The target is the 14 kDa phosphohistidine phosphatase of pig (Sus scrofa).

Target sequence: AAAADLAQIPDVDIDSDGVFKYVLIRVHAVSPPGTPAGESKEIVRGYKWAEYHADIYDKVSGEMQKKGIDCECLGGGRISHQSQDKKIHVYGYSMGYGRAQHSISTEKIKARYPDYSVTWADDGY

Starting nanobody, numbered sequentially along the chain: AVQLQASGGGFVQPGGSLRLSCAASGFTFSRTEMGWFRQAPGKEREFVSAILARNGRTYYADSVKGRFTISRDNSKNTVYLQMNSLRAEDTATYYCAAEKPTKDDPYDDDFYWGQGTQVTVSS

Computed backbone of the complex, before any changes:
């Protein structure tokens, strides 16, 4: 079968307001046996309902598996989304998964929210 | 108020063992991700180990895998770090940490921190 169509997976799905945990996930289209590895991309997922980074990753990876898409968690952090000010700040660390490369997450978020001020920080824990 | 009281450090010869404890209060321990970090003089604080609350999944820095074991006891609000096969490079102040719940304040630190306990590995 053909590799799964990654274009139908949103690059960014985050809640619209508040401070919440997020993860950066690499999704892989599964390739037929004996062929080169399929395409991949990074996606950003963050939700206020999540108490743990693993809650987000488990939900998203379970949904992707049903579509024939493999996942790898690349780390986590937090997102501050202030929609009234059109500001998003990406920072922090997942104790279990480590710090996501927030510059990648920010690039994705800027593409989704082109009129926002999107910033990130790597300092400390 | 949140308190994290690390203890169990001390002087030990290479190859020896120590067990660190971190007694916690001021938050719902059974729902909180806990971890250990360490800092040697003149170096940045580094991750050592973490244990998740719900599923108990554990994580280790590569430098300690196979030698250190993290565990928790929810009835005592305590997280532990069993350190075996200690090496001189393990010498550091060890800090326990608790991951904060999600909040609406972007200026909060990600973790609560304890005061630390000194581990010295020397012949």
């Amino acid at each position: 079968a053909a590799a799964a169509d990654l274009a139908q997976i949103p690059d960014v799905d985050i809640d619209s307001d508040g401070v919440f945990k997020y993860v950066l996930i690499r999704v892989h289209a599964v390739s037929p046996p004996g062929t080169p590895a399929g395409e991949s991309k990074e996606i950003v997922r963050g939700y206020k309902w999540a108490e743990y980074h693993a809650d987000i990753y488990d939900k998203v990876s379970g949904e992707m598996q049903k579509k024939g898409i493999d996942c790898e968690c690349l780390g986590g952090g937090r997102i501050s989304h202030q929609s009234q000010d059109k500001k998003i700040h990406v920072y922090g660390y997942s104790m279990g998964y480590g710090r996501a490369q927030h510059s990648i997450s920010t690039e994705k978020i800027k593409a989704r929210y082109p009129d926002y001020s999107v910033t990130w920080a790597d300092d400390g824990y | 108020a949140v308190q994290l009281q690390a203890s169990g450090g001390g002087f030990v010869q290479p190859g020896g063992s120590l067990r660190l404890s971190c007694a916690a209060s001021g938050f719902t321990f059974s729902r909180t991700e806990m971890g250990w970090f360490r800092q040697a003089p003149g170096k940045e604080r580094e991750f050592v180990s973490a244990i998740l609350a719900r599923n108990g999944r554990t994580y280790y820095a590569d430098s300690v895998k196979g030698r250190f074991t993290i565990s928790r006891d929810n009835s005592k609000n305590t997280v532990y770090l069993q350190m075996n096969s200690l090496r001189a490079e393990d010498t550091a102040t060890y800090y326990c940490a608790a991951e904060k719940p999600t909040k609406d304040d972007p200026y909060d630190d990600d973790f609560y921190w304890g005061q630390g306990t000194q581990v010295t590995v020397s012949s």

All structures and binding changes here are computed predictions, not laboratory measurements.

Does predicted binding get worse or better when the binder's CDR3 loop takes two swaps, proline 101 to tyrosine and aspartate 105 to tyrosine?

Result: Worse, most likely. The old residues hardly reach the target, whereas Tyr101 hydrogen-bonds to target Glu51 and Tyr105 lies against target Val19, Arg78 and Tyr91. However, binder Glu99 and Lys100 lose their hydrogen bonds to target Met95 and Lys21, so fitting the rings may displace the loop.

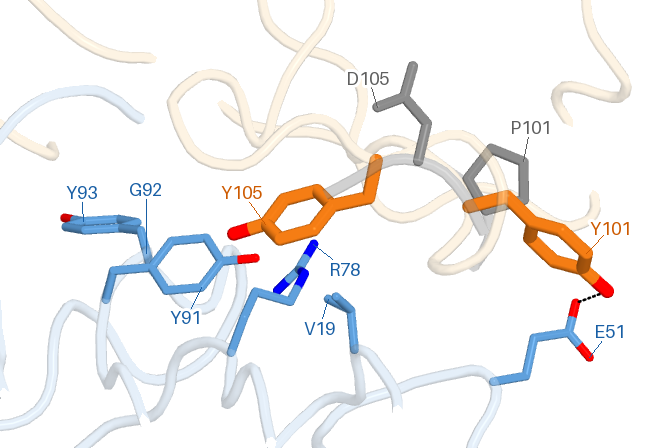
Proline 101 and aspartate 105 to tyrosine near target Val19, Glu51, Arg78 and Tyr91, with old side chains overlaid in gray, new ones orange and target residues blue. Throughout, dashed lines are the polar contacts of just the one model drawn; the text goes by what most predictions agree on, which may be fewer bonds.

Is phenylalanine 111 to isoleucine a gain or a loss for modelled binding?

Result: Seemingly a wash. The smaller side chain keeps target Tyr93 and Met95 but gives up Tyr125, which binder Phe47 picks up, perhaps in compensation.

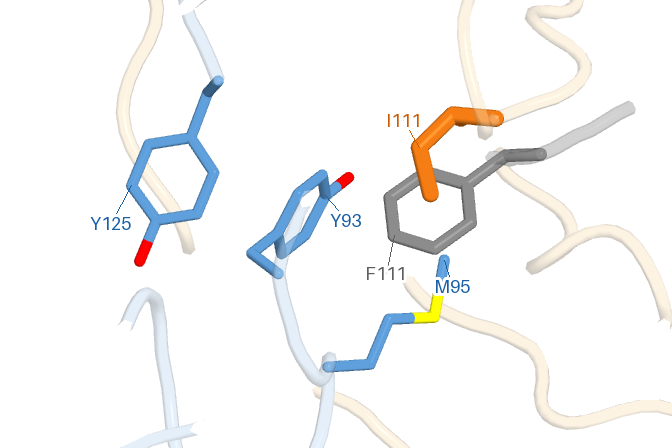
Phenylalanine 111 to isoleucine, with target Tyr93, Met95 and Tyr125.

Do glutamate 33 to aspartate, threonine 102 to serine and aspartate 104 to tyrosine do anything to predicted binding?

Result: They probably weaken it. Positions 33 and 102 change little in their contacts. Tyr104 trades a hydrogen bond to the backbone of target Val19 for packing there, possibly a poor exchange, though this swap is not isolated.

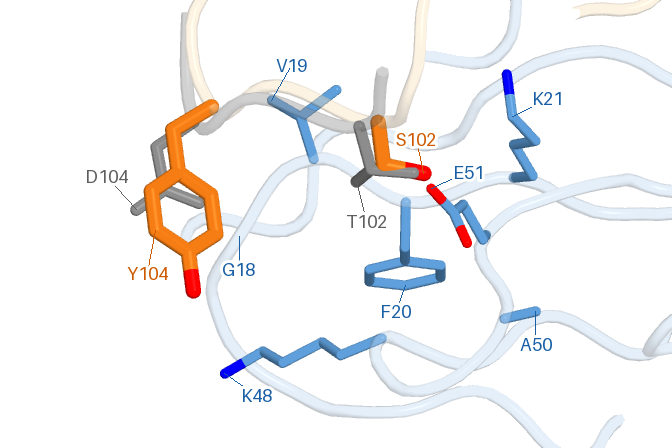
Threonine 102 to serine and aspartate 104 to tyrosine, with target Gly18, Val19 and Lys21.

Is binding expected to get worse or better with glutamate 33 to methionine, in CDR1?

Result: Most likely neither. Both side chains rest on target Tyr52 and Met95, suggesting that packing matters more than charge here.

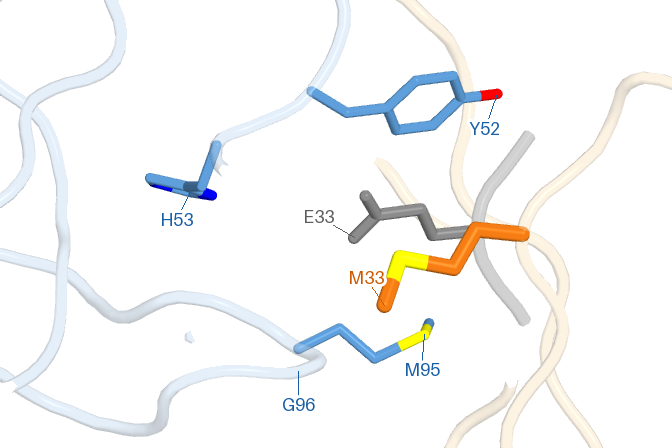
Glutamate 33 to methionine, with target Tyr52 and Met95.

Would you call glutamate 33 to aspartate, proline 101 to serine and threonine 102 to serine a predicted gain or loss?

Result: Seemingly neither. The serines turn glancing contacts into hydrogen bonds with target Ala50 and Glu51, while the shorter Asp33 loses target Tyr52. These effects may cancel.

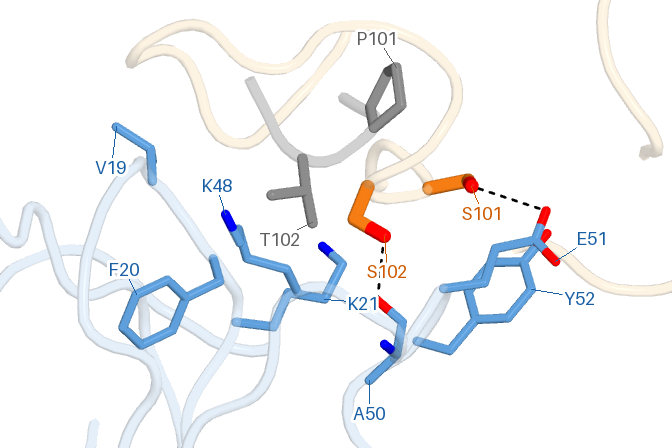
Proline 101 and threonine 102 to serine, with target Ala50, Glu51 and Tyr52.

Does modelled binding respond to arginine 31 to glycine, alanine 97 to valine and threonine 102 to tryptophan?

Result: Yes, it weakens greatly, and no reliable complex emerges. Glycine cannot make Arg31's salt bridge to target Glu51, and the other swaps add bulk near target Met95 and Lys21. Any of these could be responsible.

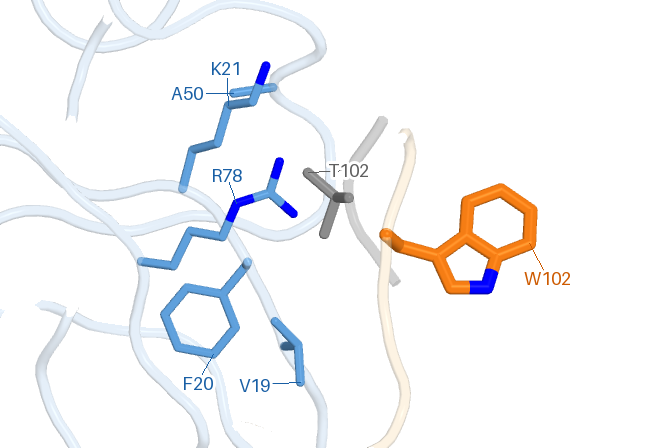
Threonine 102 to tryptophan, with target Val19, Phe20, Lys21 and Ala50.

Is predicted binding worse or better with arginine 31 to lysine, proline 101 to glycine and phenylalanine 111 to isoleucine?

Result: Worse, though with some doubt. Lys31 keeps the backbone hydrogen bond to target Tyr52 but not the salt bridge to Glu51, and Ile111 leaves target Tyr93. Binder Glu99 loses its hydrogen bonds to target His53 and Met95, perhaps because glycine loosens the loop.

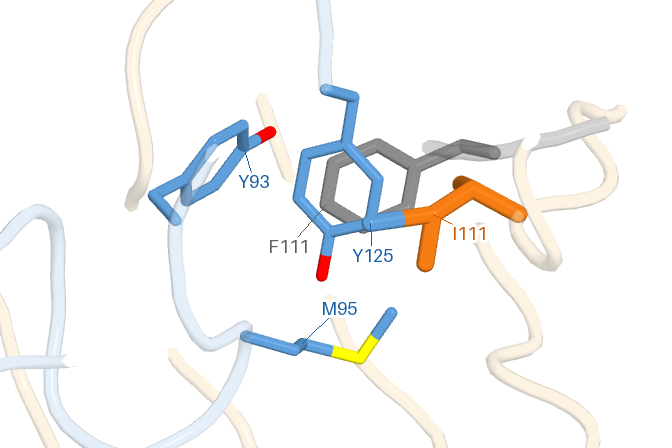
Phenylalanine 111 to isoleucine, with target Tyr93, Met95 and Tyr125.

Is proline 106 to threonine a gain or a loss for computed binding?

Result: Apparently neither. Packing on target Val19 gives way to a backbone hydrogen bond with target Arg78, in what looks like an even trade.

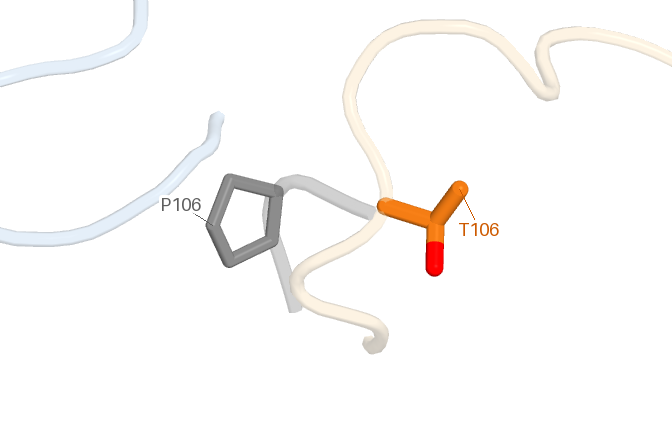
Proline 106 to threonine, with the old binder overlaid and no target residue near enough to draw.

Does aspartate 109 to glutamate do anything to predicted binding?

Result: Yes, it strengthens it, and this variant becomes the parent. Either residue only grazes target Arg78, so direct contacts do not explain the gain. It may be indirect: binder Glu99 now forms a salt bridge with target Lys21, and Phe111 reaches target Ser94.

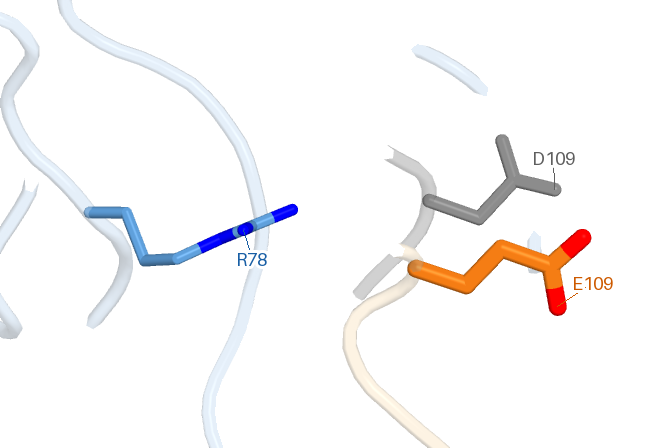
Aspartate 109 to glutamate, with target Arg78.

Does modelled binding get worse or better with threonine 32 to serine, lysine 100 to proline and proline 101 to serine?

Result: Slightly better, most likely, and all three swaps enter the parent. Ser101 keeps proline's packing on target Glu51 and Tyr52 and adds a hydrogen bond to that glutamate, a natural partner for a hydroxyl. Ser32 has no lasting contact, and Pro100 loses a backbone hydrogen bond to target Lys21. No single swap can be credited.

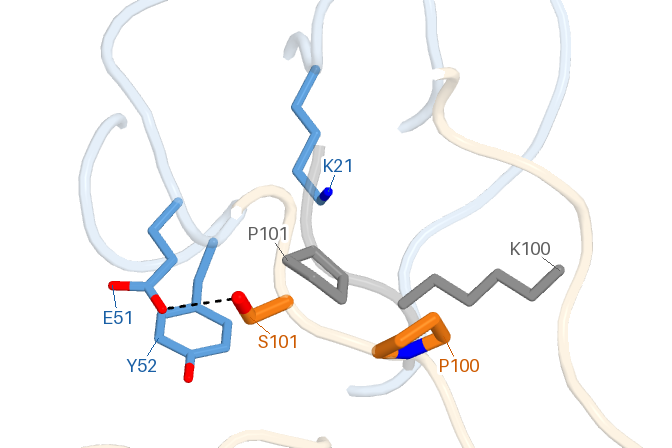
Lysine 100 to proline and proline 101 to serine, with target Lys21, Glu51 and Tyr52.

Are glycine 35 to leucine, lysine 103 to asparagine and aspartate 108 to glutamine together a predicted gain or loss?

Result: Seemingly a large loss, with the binder's placement left uncertain. The neutral amides cannot reproduce the salt bridges from Lys103 to target Glu51 and Asp108 to target Arg78. Leucine may also crowd target Met95, which Gly35 just brushes.

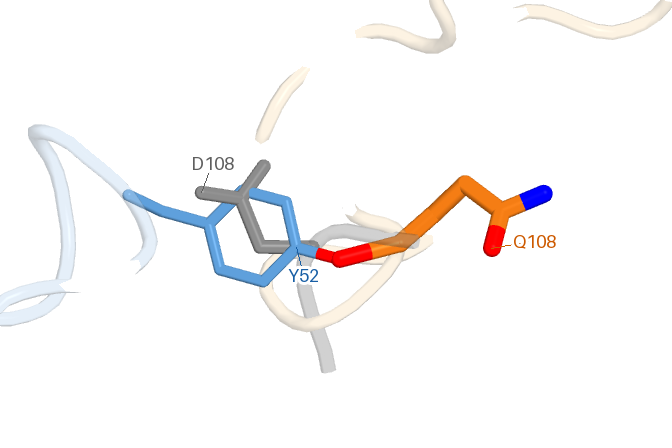
Aspartate 108 to glutamine, with the old binder overlaid and target Tyr52 drawn.

Do glutamate 33 to isoleucine and lysine 103 to arginine change expected binding at all?

Result: Not really. Ile33 still sits against target Tyr52 and Met95. The salt bridges from binder positions 103 and 108 both disappear, which suggests they are dispensable and casts suspicion on Leu35 in the previous variant.

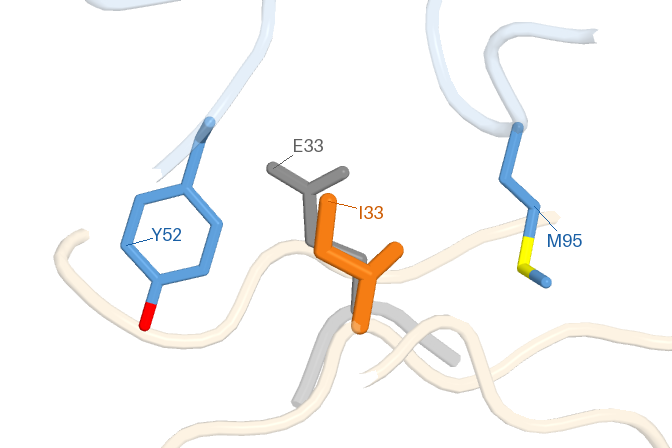
Glutamate 33 to isoleucine, with target Tyr52 and Met95.

Does predicted binding get worse or better with glutamate 99 to tyrosine?

Result: Far worse, most likely, with no dependable pose. In the parent, Glu99 pairs with target Arg78 and hydrogen-bonds to the backbone of target Met95. A bulky, neutral ring probably suits neither the space nor the nearby positive charge.

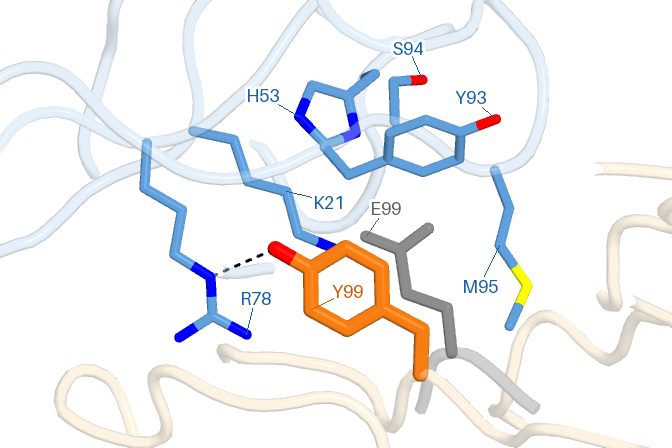
Glutamate 99 to tyrosine, with target Lys21, His53, Arg78 and Met95.

Is the variant with threonine 102 to serine and aspartate 108 to glycine a modelled gain or loss?

Result: Seemingly a gain, and it becomes the parent. Ser102 keeps its hold on target Glu51 and exchanges a hydrogen bond to target Lys21 for one to the Ala50 backbone. Gly108 meets target Arg78 with a backbone hydrogen bond in place of a salt bridge. Smaller residues may let the loop settle, since binder Glu99 and Pro100 gain hydrogen bonds to target His53 and Lys21.

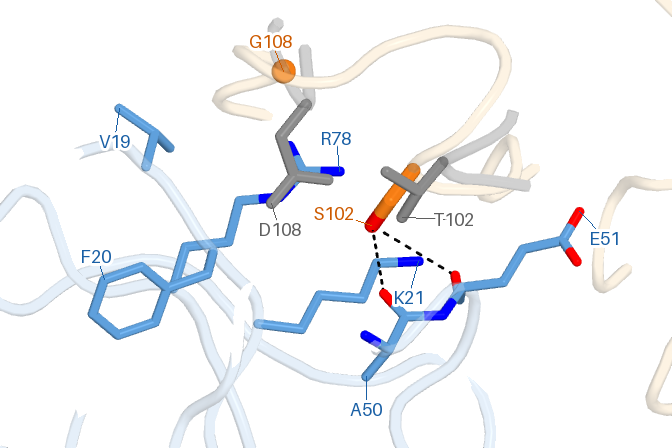
Threonine 102 to serine and aspartate 108 to glycine, with target Lys21, Ala50, Glu51 and Arg78.

Does returning glycine 108 to aspartate do anything to computed binding?

Result: Not really, so the parent keeps glycine. Asp108 adds salt bridges to target Lys21 and Arg78, but binder Glu99, Pro100 and Ser102 lose their newly gained hydrogen bonds, which may offset the benefit.

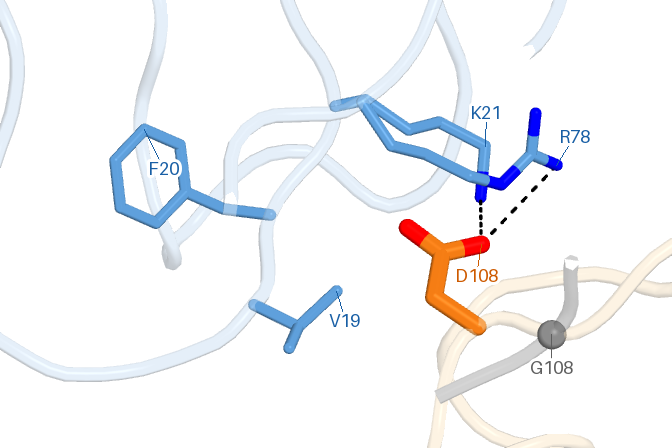
Glycine 108 to aspartate, with target Lys21 and Arg78.

Is predicted binding worse or better with leucine 52 to phenylalanine, in CDR2, and serine 102 to threonine?

Result: Most likely neither. Phe52 packs against target Gly96, which leucine only skims, and Thr102 repeats serine's contacts. Either small hydroxyl residue appears to serve in this setting.

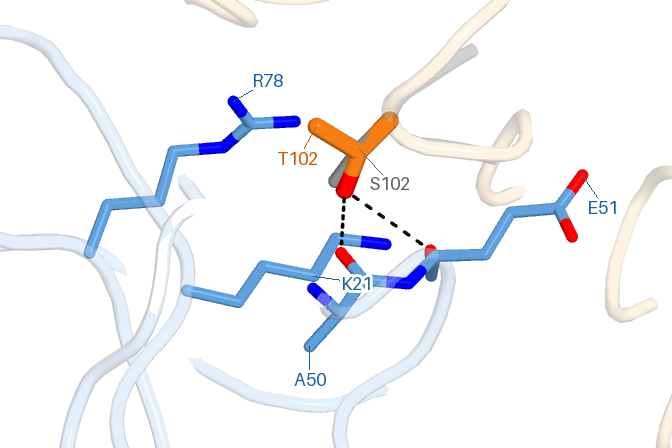
Serine 102 to threonine, with target Ala50 and Glu51.

Is aspartate 110 to serine a gain or a loss for modelled binding?

Result: Seemingly a gain, and the swap joins the parent. Ser110 gives up a hydrogen bond to target Tyr93 and makes little contact itself. The benefit may come from other residues: binder Phe37 and Phe111 gain packing on target Tyr93 and Tyr125 respectively, and the Gly108 backbone bonds to target Tyr91.

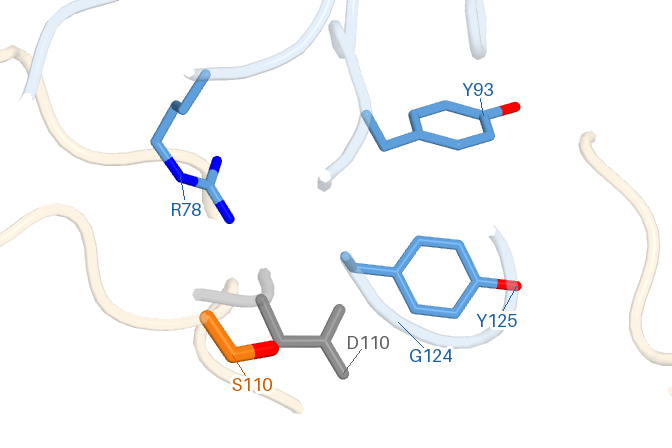
Aspartate 110 to serine, with target Arg78, Tyr93 and Tyr125.

Do arginine 31 to asparagine, glutamate 99 to glutamine and glutamate 109 to tryptophan affect predicted binding?

Result: Yes, they weaken it. Asn31 keeps the backbone hydrogen bond to target Tyr52, and Trp109 adds one to target Arg78. Gln99 still holds target Met95 but loses the salt bridge to target Lys21 and the hydrogen bond to His53. The missing charge is a plausible cause, though it is not tested alone.

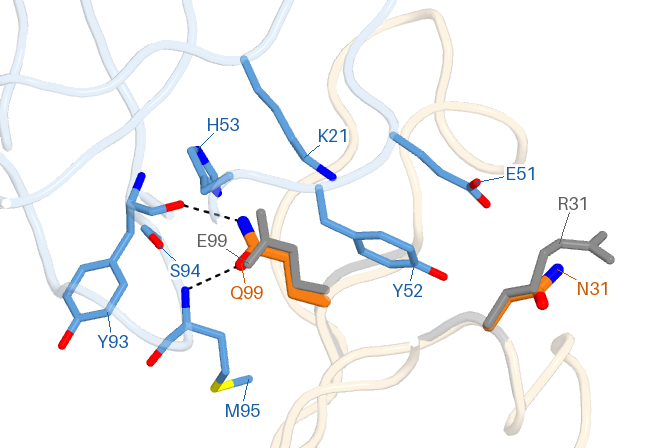
Arginine 31 to asparagine and glutamate 99 to glutamine, with target Lys21, Tyr52, His53 and Met95.

The best design is therefore the parent carrying Ser32, Pro100, Ser101, Ser102, Gly108, Glu109 and Ser110. It is predicted to bind far better than the start, with a confidently modelled interface.

Final sequence: AVQLQASGGGFVQPGGSLRLSCAASGFTFSRSEMGWFRQAPGKEREFVSAILARNGRTYYADSVKGRFTISRDNSKNTVYLQMNSLRAEDTATYYCAAEPSSKDDPYGESFYWGQGTQVTVSS

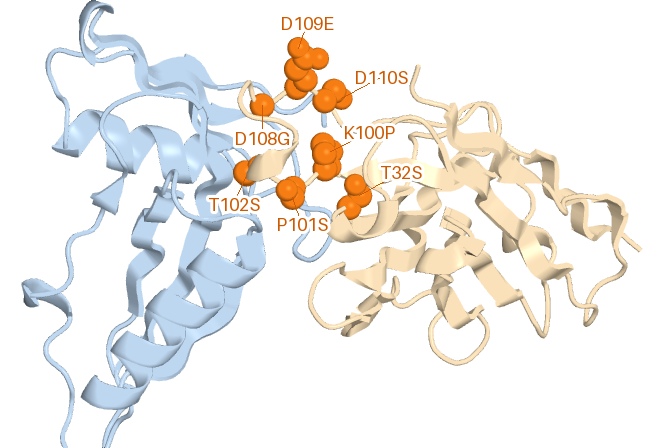
The final complex, with the target pale blue, the binder pale orange and side chains that differ from the start as orange spheres.

Against this target, the predictions favor glutamate at binder position 99, where it reaches target Lys21, His53 and Met95. They favor small hydroxyl residues at 101 and 102 to hydrogen-bond around target Glu51, along with glutamate at 109 and serine at 110, which seem to help indirectly. Binder Phe37, Phe111 and Trp113 cover the target's Tyr93, Met95 and Tyr125 patch, while binder Arg54 pairs with target Glu51 and Asp55. Position 33 accepts several side chains that pack on target Tyr52 and Met95, and 108 accepts glycine or aspartate.

The predictions disfavor variants that remove the charge at 99, and combinations that put bulky residues at 35, 101, 102, 104 or 105. An added contact is not reliably a predicted gain, especially when the rest of CDR3 loses its hydrogen bonds.